Antibody Fv replacements against a HicB-like antitoxin

A leucine on a target helix is the landmark of this site, touched by both antibody chains in the starting model. Alanines and tyrosines lie around it, and a strand and several acidic residues lie nearby. The target is a HicB-like antitoxin domain-containing protein from the Terrabacteria group. All structures here are computed, and each verdict on binding is a prediction from the modelled interface, not a measurement.

Target sequence: MRRFAVVLTPDLQDGGYVVTVPSLPGCVTEGDTVEEALANAKDAIALYLQYLNDKGEVPPLDPQSIVATVEVD

Starting Fv: VH: QVQLVQSGAEVKKPGSSVKVSCRASGGTFGGKPVSWVRQAPGQGLEWMGGILLSLDSIHYAQKFQGRVTITADASTSTAYMELSSLRSEDTAVYYCARSDRNVVIIPGDWKAPFDYWGQGTLVTVSS VL: AIRMTQSPSSVSASVGDRVTITCRASQSIISFLAWYQQKPGKAPKLLIYSASRLASGVPSRFSGSGSGTDFTLTISSLQPEDFATYYCQQYVNYPFTFGPGTKVDIK

Predicted complex (target, then binder):
């Protein structure tokens, strides 16, 4: 079992959420609810891992991502 | 509610070209894939290709590579499919389809089912 | 290209019957499978996406299951408006491909 951090960002134009996966650059999906967005994220990650495998690339091992916020002026 | 309205039926001679339009109403256009699917009389469905304009990503089924051109114009919310060198076996109903849900993007690609369908455009190729 | 097959090719059924349609992919498509309903002279209509997720506005008598290569569409209690042709479609690899269809006719 492999774990991937996901970031859900409200889509202010179309509603629902856009999902990005920090450890998988360019992996994006969406959903109308948090539950749907997370379900779609599972499918997106599975597809991305297949894409890496087809290219002969090694996917990241449990990256243990940290999500933080920082202040800027 | 999103609706897709396609251009009207066409009768074409072999060797000519056809360009079918698909206008989306009631929605923002360029952030969702638009695909083209055809159905010959009495036959099943065949994906021809699709475009995700916001990523400049266009894919064609190999069978149509070199004969099909898919474009989109965000300012008019319209997608186009042009098929050249028409043959009698290209007689079919041509559908545009737009994805809305379960769109997955990976580098260079998108994967999505077809949430909304246009009404279809019959293209008849005959001498 | 990923070949999609469907079984049965046609079925005659009565209102109220449970109808099961199967779809098989020539290689794993994970859960990237959709089901469409098409009535004569009309565009297809999305029923199921991601193998098991019900599209908006689709009655709950429709359900989908499966993953990998084997998938099922079930209509739990057939209604008069359900007589149509049903197509499965993979959307994992280009070209996206459809099954040959299953016609559900009234008995």
């Amino acid at each position: 079992m492999r774990r991937f951090a996901v970031v859900l960002t409200p889509d202010l134009q179309d509603g629902g959420y856009v999902v990005t996966v920090p450890s998988l650059p360019g992996c994006v999906t969406e959903g109308d609810t948090v539950e749907e967005a997370l379900a779609n994220a599972k499918d997106a990650i599975a597809l991305y891992l297949q894409y890496l495998n087809d290219k002969g690339e090694v996917p990241p091992l449990d990256p243990q991502s940290i999500v933080a916020t920082v202040e800027v002026d | 509610q999103v609706q897709l309205v396609q251009s009207g039926a066409e009768v074409k001679k072999p060797g000519s070209s056809v360009k079918v339009s698909c206008r989306a109403s009631g929605g923002t256009f360029g952030g969702k894939p638009v695909s083209w699917v055809r159905q010959a009389p009495g036959q099943g469905l065949e994906w021809m290709g699709g475009i995700l304009l916001s990523l400049d990503s266009i894919h064609y089924a190999q069978k149509f590579q070199g004969r099909v051109t898919i474009t989109a114009d965000a300012s008019t919310s319209t997608a186009y499919m042009e098929l050249s060198s028409l043959r009698s076996e290209d007689t079919a109903v041509y559908y545009c389809a737009r994805s809305d849900r379960n769109v997955v993007i990976i580098p260079g690609d998108w994967k999505a089912p077809f949430d909304y369908w246009g009404q279809g455009t019959l293209v008849t190729v005959s001498s | 290209a990923i070949r999609m097959t469907q079984s049965p090719s046609s079925v005659s059924a009565s209102v109220g019957d449970r109808v099961t349609i199967t779809c098989r992919a020539s290689q794993s498509i994970i859960s990237f499978l959709a089901w469409y309903q098409q009535k004569p002279g009309k565009a297809p209509k999305l029923l199921i996406y991601s193998a098991s997720r019900l599209a908006s506005g689709v009655p709950s008598r429709f359900s989908g299951s499966g993953s990998g290569t084997d998938f099922t569409l079930t209509i739990s209690s057939l209604q008069p408006e359900d007589f149509a042709t049903y197509y499965c479609q993979q959307y994992v690899n280009y070209p996206f491909t459809f099954g040959p269809g299953t016609k559900v006719d009234i008995k």

HC and LC mark the antibody's heavy and light chains, each numbered sequentially, and residues without a prefix are the target's. At the start, HC CDR3 runs along the target strand, pairing the backbone of HC Ile105 with Val28, while LC Ile30 and LC Phe32 rest against the landmark Leu47. Each mutant is compared with the parent, the best design up to that point.

1. HC Gly31Asn is predicted to be tolerated, with no real change from the parent. Neither glycine nor asparagine at this CDR1 position keeps in touch with the target, so the added amide appears to have no partner there. The starting design remains the parent.

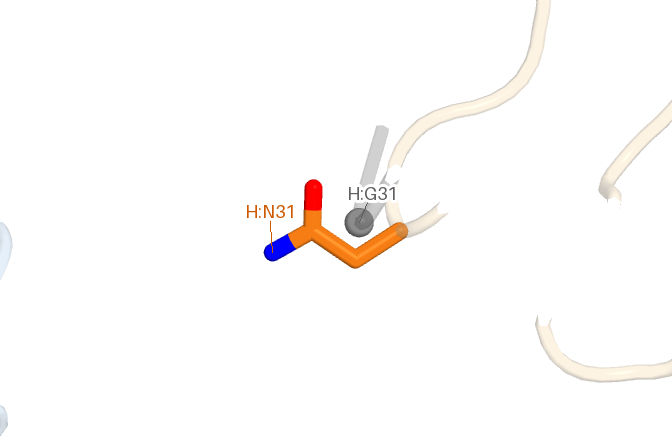
HC Gly31Asn, with the old residue gray and the new one orange; target residues, blue in close-ups, are too distant to appear here. Dashes in these pictures mark polar contacts in a single prediction; the discussion ignores those that don't recur across predictions.

2. The combination of HC Lys32Arg, LC Phe32His and LC Tyr49Asn is predicted to be damaging. In the parent, HC Lys32 forms a salt bridge with Glu30, LC Phe32 lies against Asp43 and Leu47, and the framework residue LC Tyr49 hydrogen-bonds to Glu36. The mutant cannot be placed reliably on the target and is dropped. Trading two large rings for smaller, more polar groups may be costly, but no replacement is tested separately.

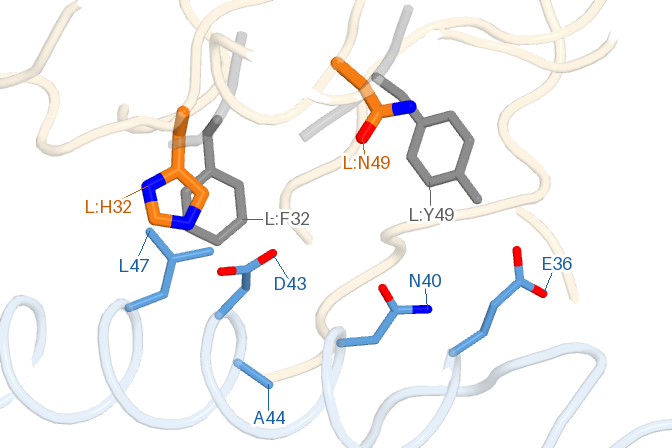
LC Phe32His and LC Tyr49Asn with target Glu36, Asn40, Asp43, Ala44 and Leu47.

3. A mutant carrying HC Thr28Tyr, HC Lys32Tyr and LC Ile30Leu is predicted to be damaging. All three sit in CDR1 loops: HC Thr28 grazes Asp14, HC Lys32 pairs with Glu30, and LC Ile30 covers Ala46 and Leu47. Tyrosine cannot supply the lysine's positive charge, a possible liability beside acidic residues, but the modelled complex is too uncertain to reveal new contacts. The parent stands.

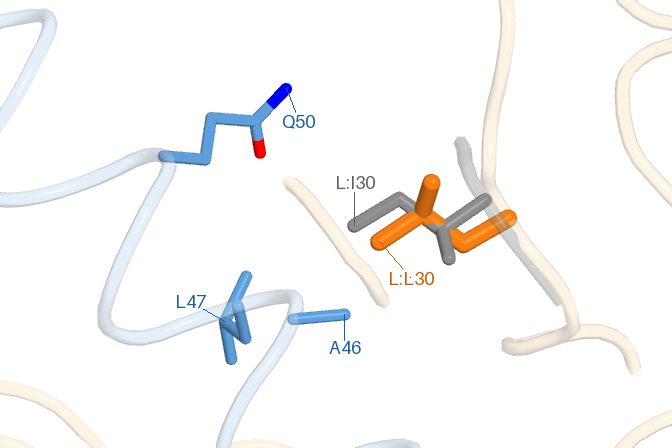
LC Ile30Leu beside target Ala46, Leu47 and Gln50.

4. Together, HC Gly30Asn, HC Pro107Leu and HC Lys111Arg are predicted to be strongly advantageous. In CDR3, HC Pro107 sits against Gly26, Tyr48 and Tyr51; leucine keeps both tyrosines and makes a main-chain hydrogen bond with Gly26. Proline lacks a backbone NH, so replacing it plausibly extends the pairing along the target strand, although the credit cannot be isolated. HC Arg111 lies on Leu47 as the lysine does, and HC position 30 has no lasting contact either way. Elsewhere, HC Val103 gains a backbone hydrogen bond to Glu30, LC Val92 reaches Leu47, and HC Ile106 leaves Tyr51. This mutant becomes the parent.

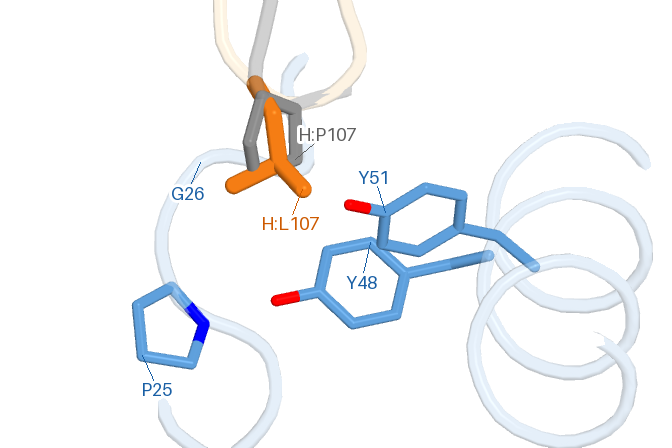
HC Pro107Leu among target Pro25, Gly26, Tyr48 and Tyr51.

5. Pairing HC Thr28Pro with LC Arg53Lys is predicted to be damaging. HC position 28 only brushes Asp14, before and after. In the current parent, LC Arg53 in CDR2 rests on Ala39, hydrogen-bonds to Asn40 and forms a salt bridge with Asp43, whereas lysine merely skims Ala39 and Asn40. This suggests that the reach and broad hydrogen-bonding head of arginine matter beyond its charge. Neither replacement is kept.

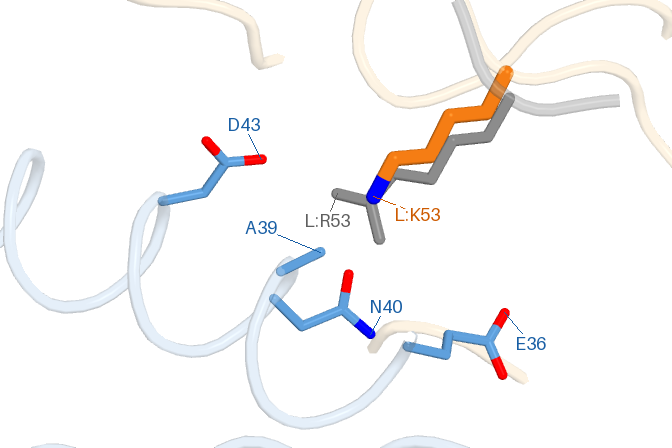
LC Arg53Lys with target Glu36, Ala39, Asn40 and Asp43.

6. On its own, HC Ile106Tyr is predicted to be severely damaging. The CDR3 isoleucine nestles against Ala44, Leu47 and Tyr48. Tyrosine exchanges Ala44 for Tyr51 and adds a main-chain hydrogen bond with Gly26. HC Ile105 gains packing against Val28, but HC Val103 loses its bond to Glu30 and LC Val92 leaves Leu47. The ring probably fits poorly beside Ala44 and displaces its neighbours. The parent is unchanged.

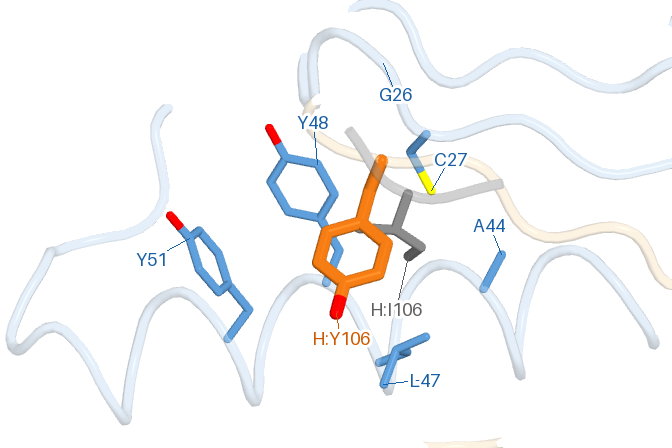
HC Ile106Tyr amid target Gly26, Cys27, Ala44, Leu47, Tyr48 and Tyr51.

7. The triple replacement HC Arg101Phe, LC Ser31Ile and LC Ser50Thr is predicted to be highly damaging. HC Arg101 in CDR3 forms a salt bridge with Asp32, while the uncharged phenylalanine only grazes Glu30 and Glu36. Both LC positions remain in marginal contact with Asp43. Also lost are the HC Lys32 salt bridge to Glu30, the LC Tyr49 hydrogen bond to Glu36 and LC Ile30 packing against Ala46. Removing a positive charge from this acidic patch is a likely contributor, and the mutant is set aside.

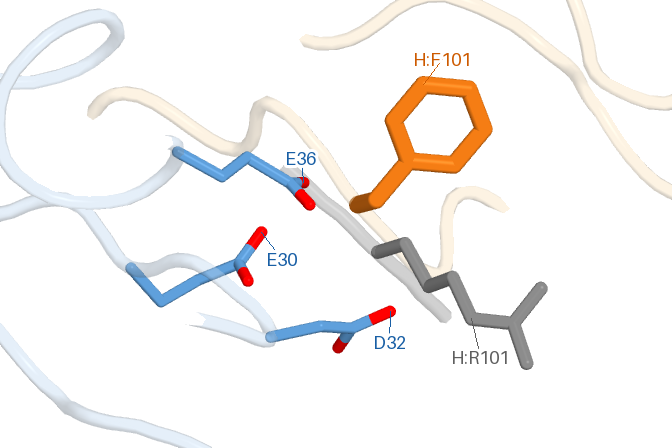
HC Arg101Phe near target Glu30, Asp32 and Glu36.

8. Made jointly, HC Asn102Ser, HC Leu107Val and LC Phe32Trp are predicted to be severely damaging. The parent uses these positions to hydrogen-bond with Asn40, to engage Gly26 and the two tyrosines, and to cover Asp43 and Leu47, respectively. No dependable arrangement emerges for the mutant, so shortened reach in HC CDR3 and crowding by tryptophan remain guesses. None of the three goes forward.

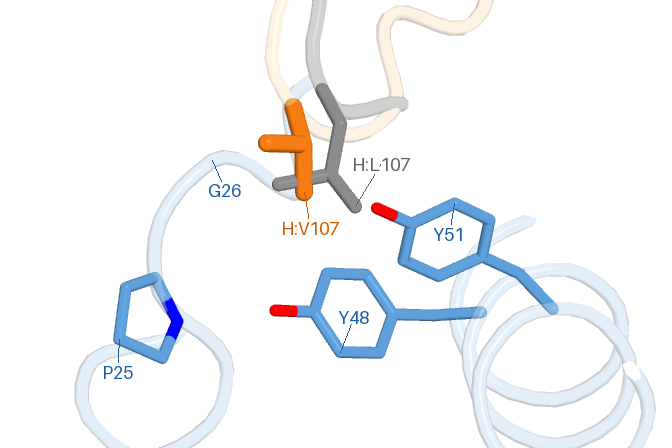
HC Leu107Val with target Pro25, Gly26, Tyr48 and Tyr51.

9. LC Ala55Gln is predicted to be advantageous. This CDR2 position makes no persistent target contact as either residue. The model gains a salt bridge on the other chain, between HC Lys32 and Asp14, but the contacts do not explain how glutamine would bring that about. The replacement joins the parent.

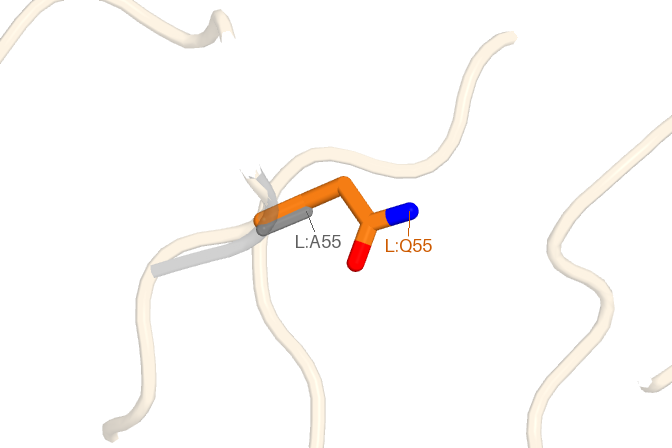
LC Ala55Gln, with no target residue near enough to draw.

10. HC Asn102Asp with LC Ser31Val is predicted to be damaging. HC Asn102 both leans on Asn40 and hydrogen-bonds to it; aspartate keeps the bond but puts a negative charge near Glu36. LC Val31 meets Asp43 more fully than serine does, HC Ile106 picks up Cys27, and LC Arg53 slips off Ala39. Repulsion between the carboxylates plausibly outweighs the added packing. The parent is retained.

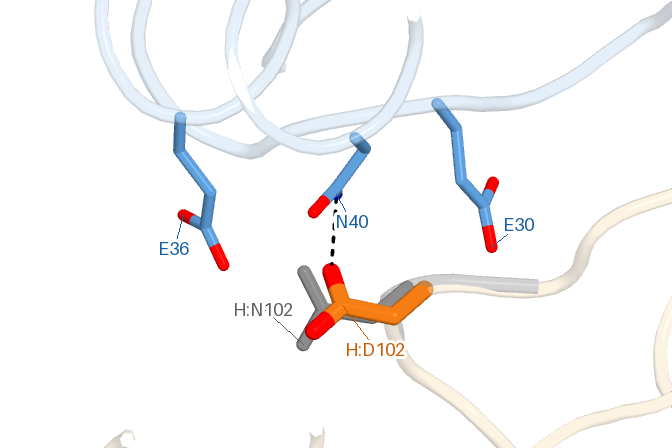
HC Asn102Asp beside target Glu30, Glu36 and Asn40.

11. The double mutant HC Lys32Asn and LC Ile30Leu is predicted to be damaging. Asparagine gives up the lysine's salt bridge with Asp14 and finds no stable substitute. LC Leu30 covers Ala46 and Leu47 just as isoleucine does, and HC Ile106 gains Cys27. The lost charge pair is therefore the likelier cause. Both replacements are discarded.

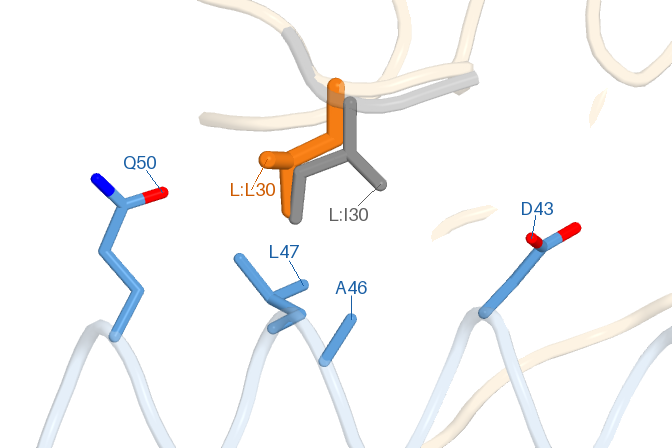
LC Ile30Leu with target Asp43, Ala46, Leu47 and Gln50.

12. In combination, HC Val103Lys and HC Asp109Asn are predicted to be advantageous. Lysine preserves the valine's backbone hydrogen bonds to Thr29 and Glu30 and its packing against Glu30, and adds a salt bridge to that glutamate. HC position 109 has no steady partner in either form. Both replacements make CDR3 more positive, which should suit an acidic surface, so the new bridge may not be the whole reason. Both pass into the parent.

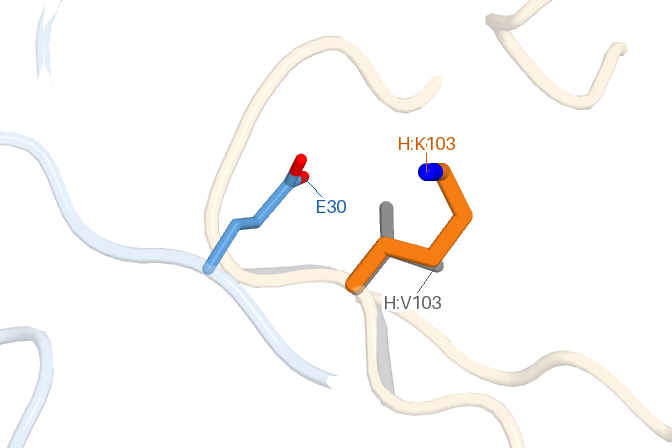
HC Val103Lys next to target Glu30.

13. A mutant with HC Ile106Phe and HC Arg111Leu is predicted to be strongly damaging. HC Ile106 now touches Cys27, Ala44, Leu47 and Tyr48; phenylalanine loses the first two and meets Tyr51. HC Leu111 scarcely reaches Leu47, on which the longer arginine rests. Along the strand, HC Lys103 loses its backbone bond to Thr29 and rearranges its bonding to Glu30, while HC Val104 and HC Ile105 settle against Thr29 and Val28. The ring's behaviour echoes the earlier tyrosine, though either replacement may contribute. The parent stays.

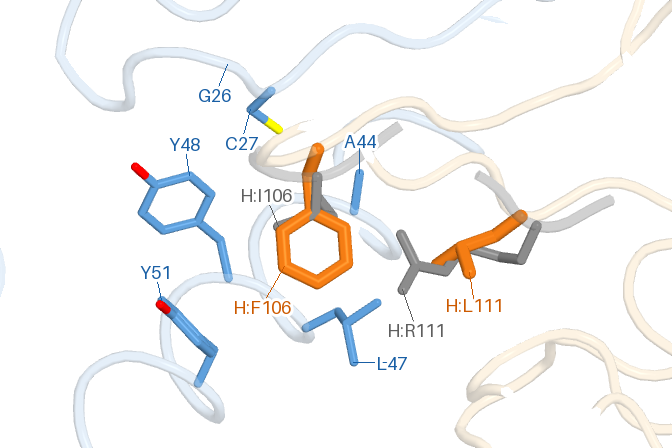
HC Ile106Phe and HC Arg111Leu with target Cys27, Ala44, Leu47, Tyr48 and Tyr51.

14. The single replacement HC Lys103His is predicted to be highly damaging. Histidine holds the backbone hydrogen bond to Thr29 but loses the salt bridge, packing and backbone bond with Glu30. Its short, mostly neutral ring seems a poor stand-in for a flexible cation. Shape probably matters too, since uncharged valine can maintain contact with Glu30. Lysine is kept.

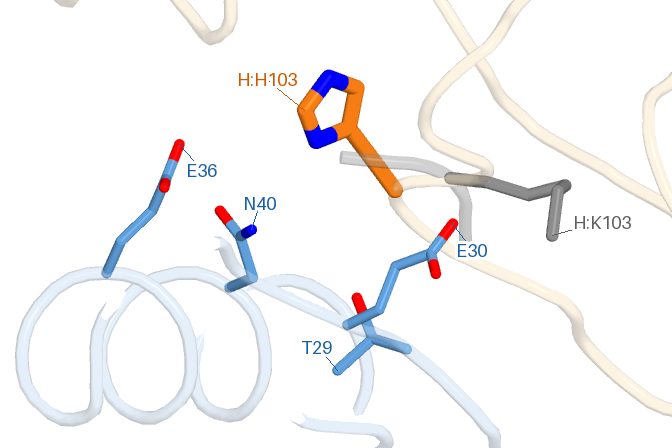
HC Lys103His near target Thr29, Glu30, Glu36 and Asn40.

15. Combining HC Asn102Asp, HC Lys103Arg and LC Arg53Lys is predicted to be severely damaging. HC Arg103 reproduces the lysine's contacts. HC Asp102 retains hydrogen bonds to Glu30 and Asn40 but again brings like charge close to Glu36. LC Lys53 keeps Asn40 and trades Ala39 for a salt bridge with Glu36, while LC Tyr49 loses its bond to Glu36 and HC Ile106 leaves Ala44. Suspicion falls on HC Asp102 and LC Lys53, both present in earlier setbacks, but neither is isolated. The mutant is dropped.

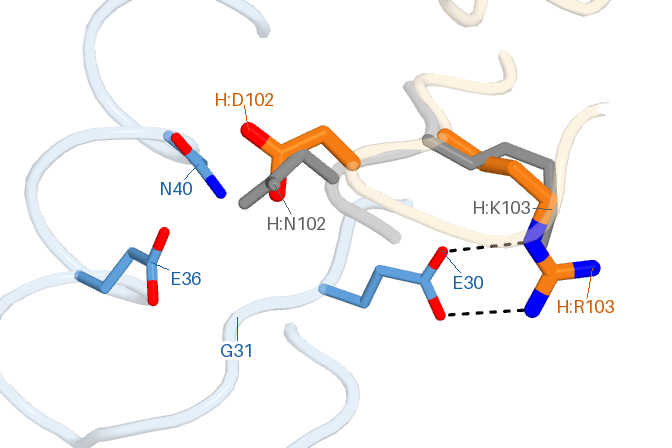
HC Lys103Arg and HC Asn102Asp with target Glu30, Gly31, Glu36 and Asn40.

16. HC Ile106Leu is predicted to be strongly damaging. Leucine still meets Leu47 and Tyr48 but no longer touches Cys27 or Ala44. The two side chains are isomers with similar hydrophobicity, so the result points to shape: branching next to the backbone apparently lets isoleucine fill a recess that leucine misses. The parent keeps isoleucine.

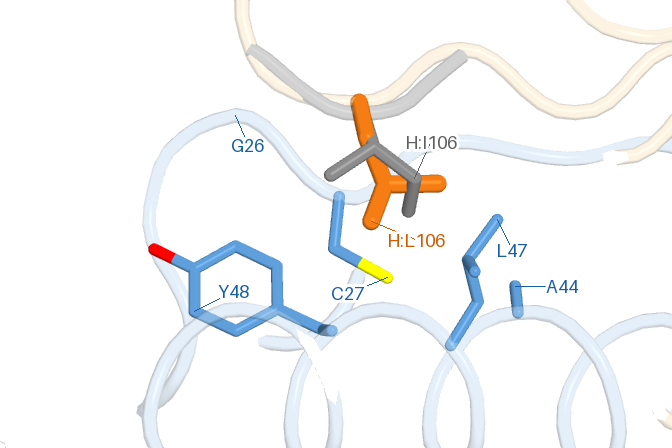
HC Ile106Leu among target Gly26, Cys27, Ala44, Leu47 and Tyr48.

17. By itself, LC Arg53Met is predicted to be highly damaging. Arginine rests on Ala39 and hydrogen-bonds to Asn40, whereas methionine only brushes Glu36. HC Lys103 also loses its backbone bond to Thr29. New hydrogen bonds from HC Arg101 and HC Lys103 to the backbones of Asp14 and Glu30, and HC Val104 packing against Thr29, do not compensate. A long side chain without the guanidinium group appears insufficient here, and the parent stands.

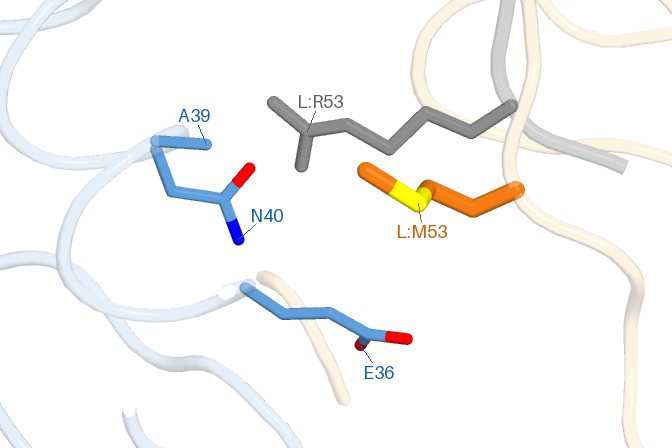
LC Arg53Met beside target Glu36, Ala39 and Asn40.

The best design overall is mutant 12, predicted to be far better than the start. It carries HC Gly30Asn, HC Val103Lys, HC Pro107Leu, HC Asp109Asn, HC Lys111Arg and LC Ala55Gln, and its interface is modelled with confidence.

Final Fv: VH: QVQLVQSGAEVKKPGSSVKVSCRASGGTFNGKPVSWVRQAPGQGLEWMGGILLSLDSIHYAQKFQGRVTITADASTSTAYMELSSLRSEDTAVYYCARSDRNKVIILGNWRAPFDYWGQGTLVTVSS VL: AIRMTQSPSSVSASVGDRVTITCRASQSIISFLAWYQQKPGKAPKLLIYSASRLQSGVPSRFSGSGSGTDFTLTISSLQPEDFATYYCQQYVNYPFTFGPGTKVDIK

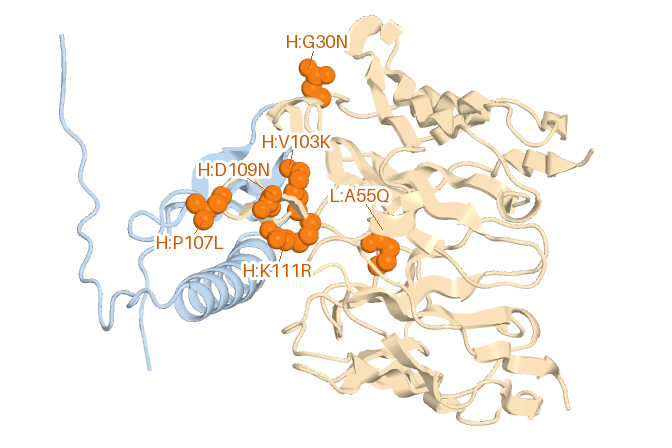
The whole final complex, with the target pale blue, the binder pale orange and side chains that differ from the start as orange spheres.

The predictions favor an HC CDR3 that follows the target strand, with backbone hydrogen bonds from HC positions 102 and 103 around Thr29 and Glu30, from HC Ile105 to Val28 and from HC Leu107 to Gly26. The helix calls for closely fitted hydrophobic side chains: HC Val104 on Ala44, HC Leu107 on Tyr48 and Tyr51, and especially HC Ile106 among Cys27, Ala44, Leu47 and Tyr48. HC Arg111, LC Ile30, LC Phe32 and LC Val92 complete the cover over Leu47.

Around this core, the models prefer positive charges opposite the target's acids, with HC Lys32 at Asp14, HC Arg101 at Asp32 and HC Lys103 at Glu30. Neutral HC Asn102 and long LC Arg53 supply hydrogen bonds to Asn40, as LC Tyr49 does to Glu36. The clearest things to avoid, each tested alone, are tyrosine or leucine at HC 106, histidine at HC 103 and methionine at LC 53. Combined mutants also caution against an acid at HC 102, lysine at LC 53 and loss of charge at HC 32 or HC 101. Even a conservative replacement can carry a large predicted cost where the fit depends on side-chain shape.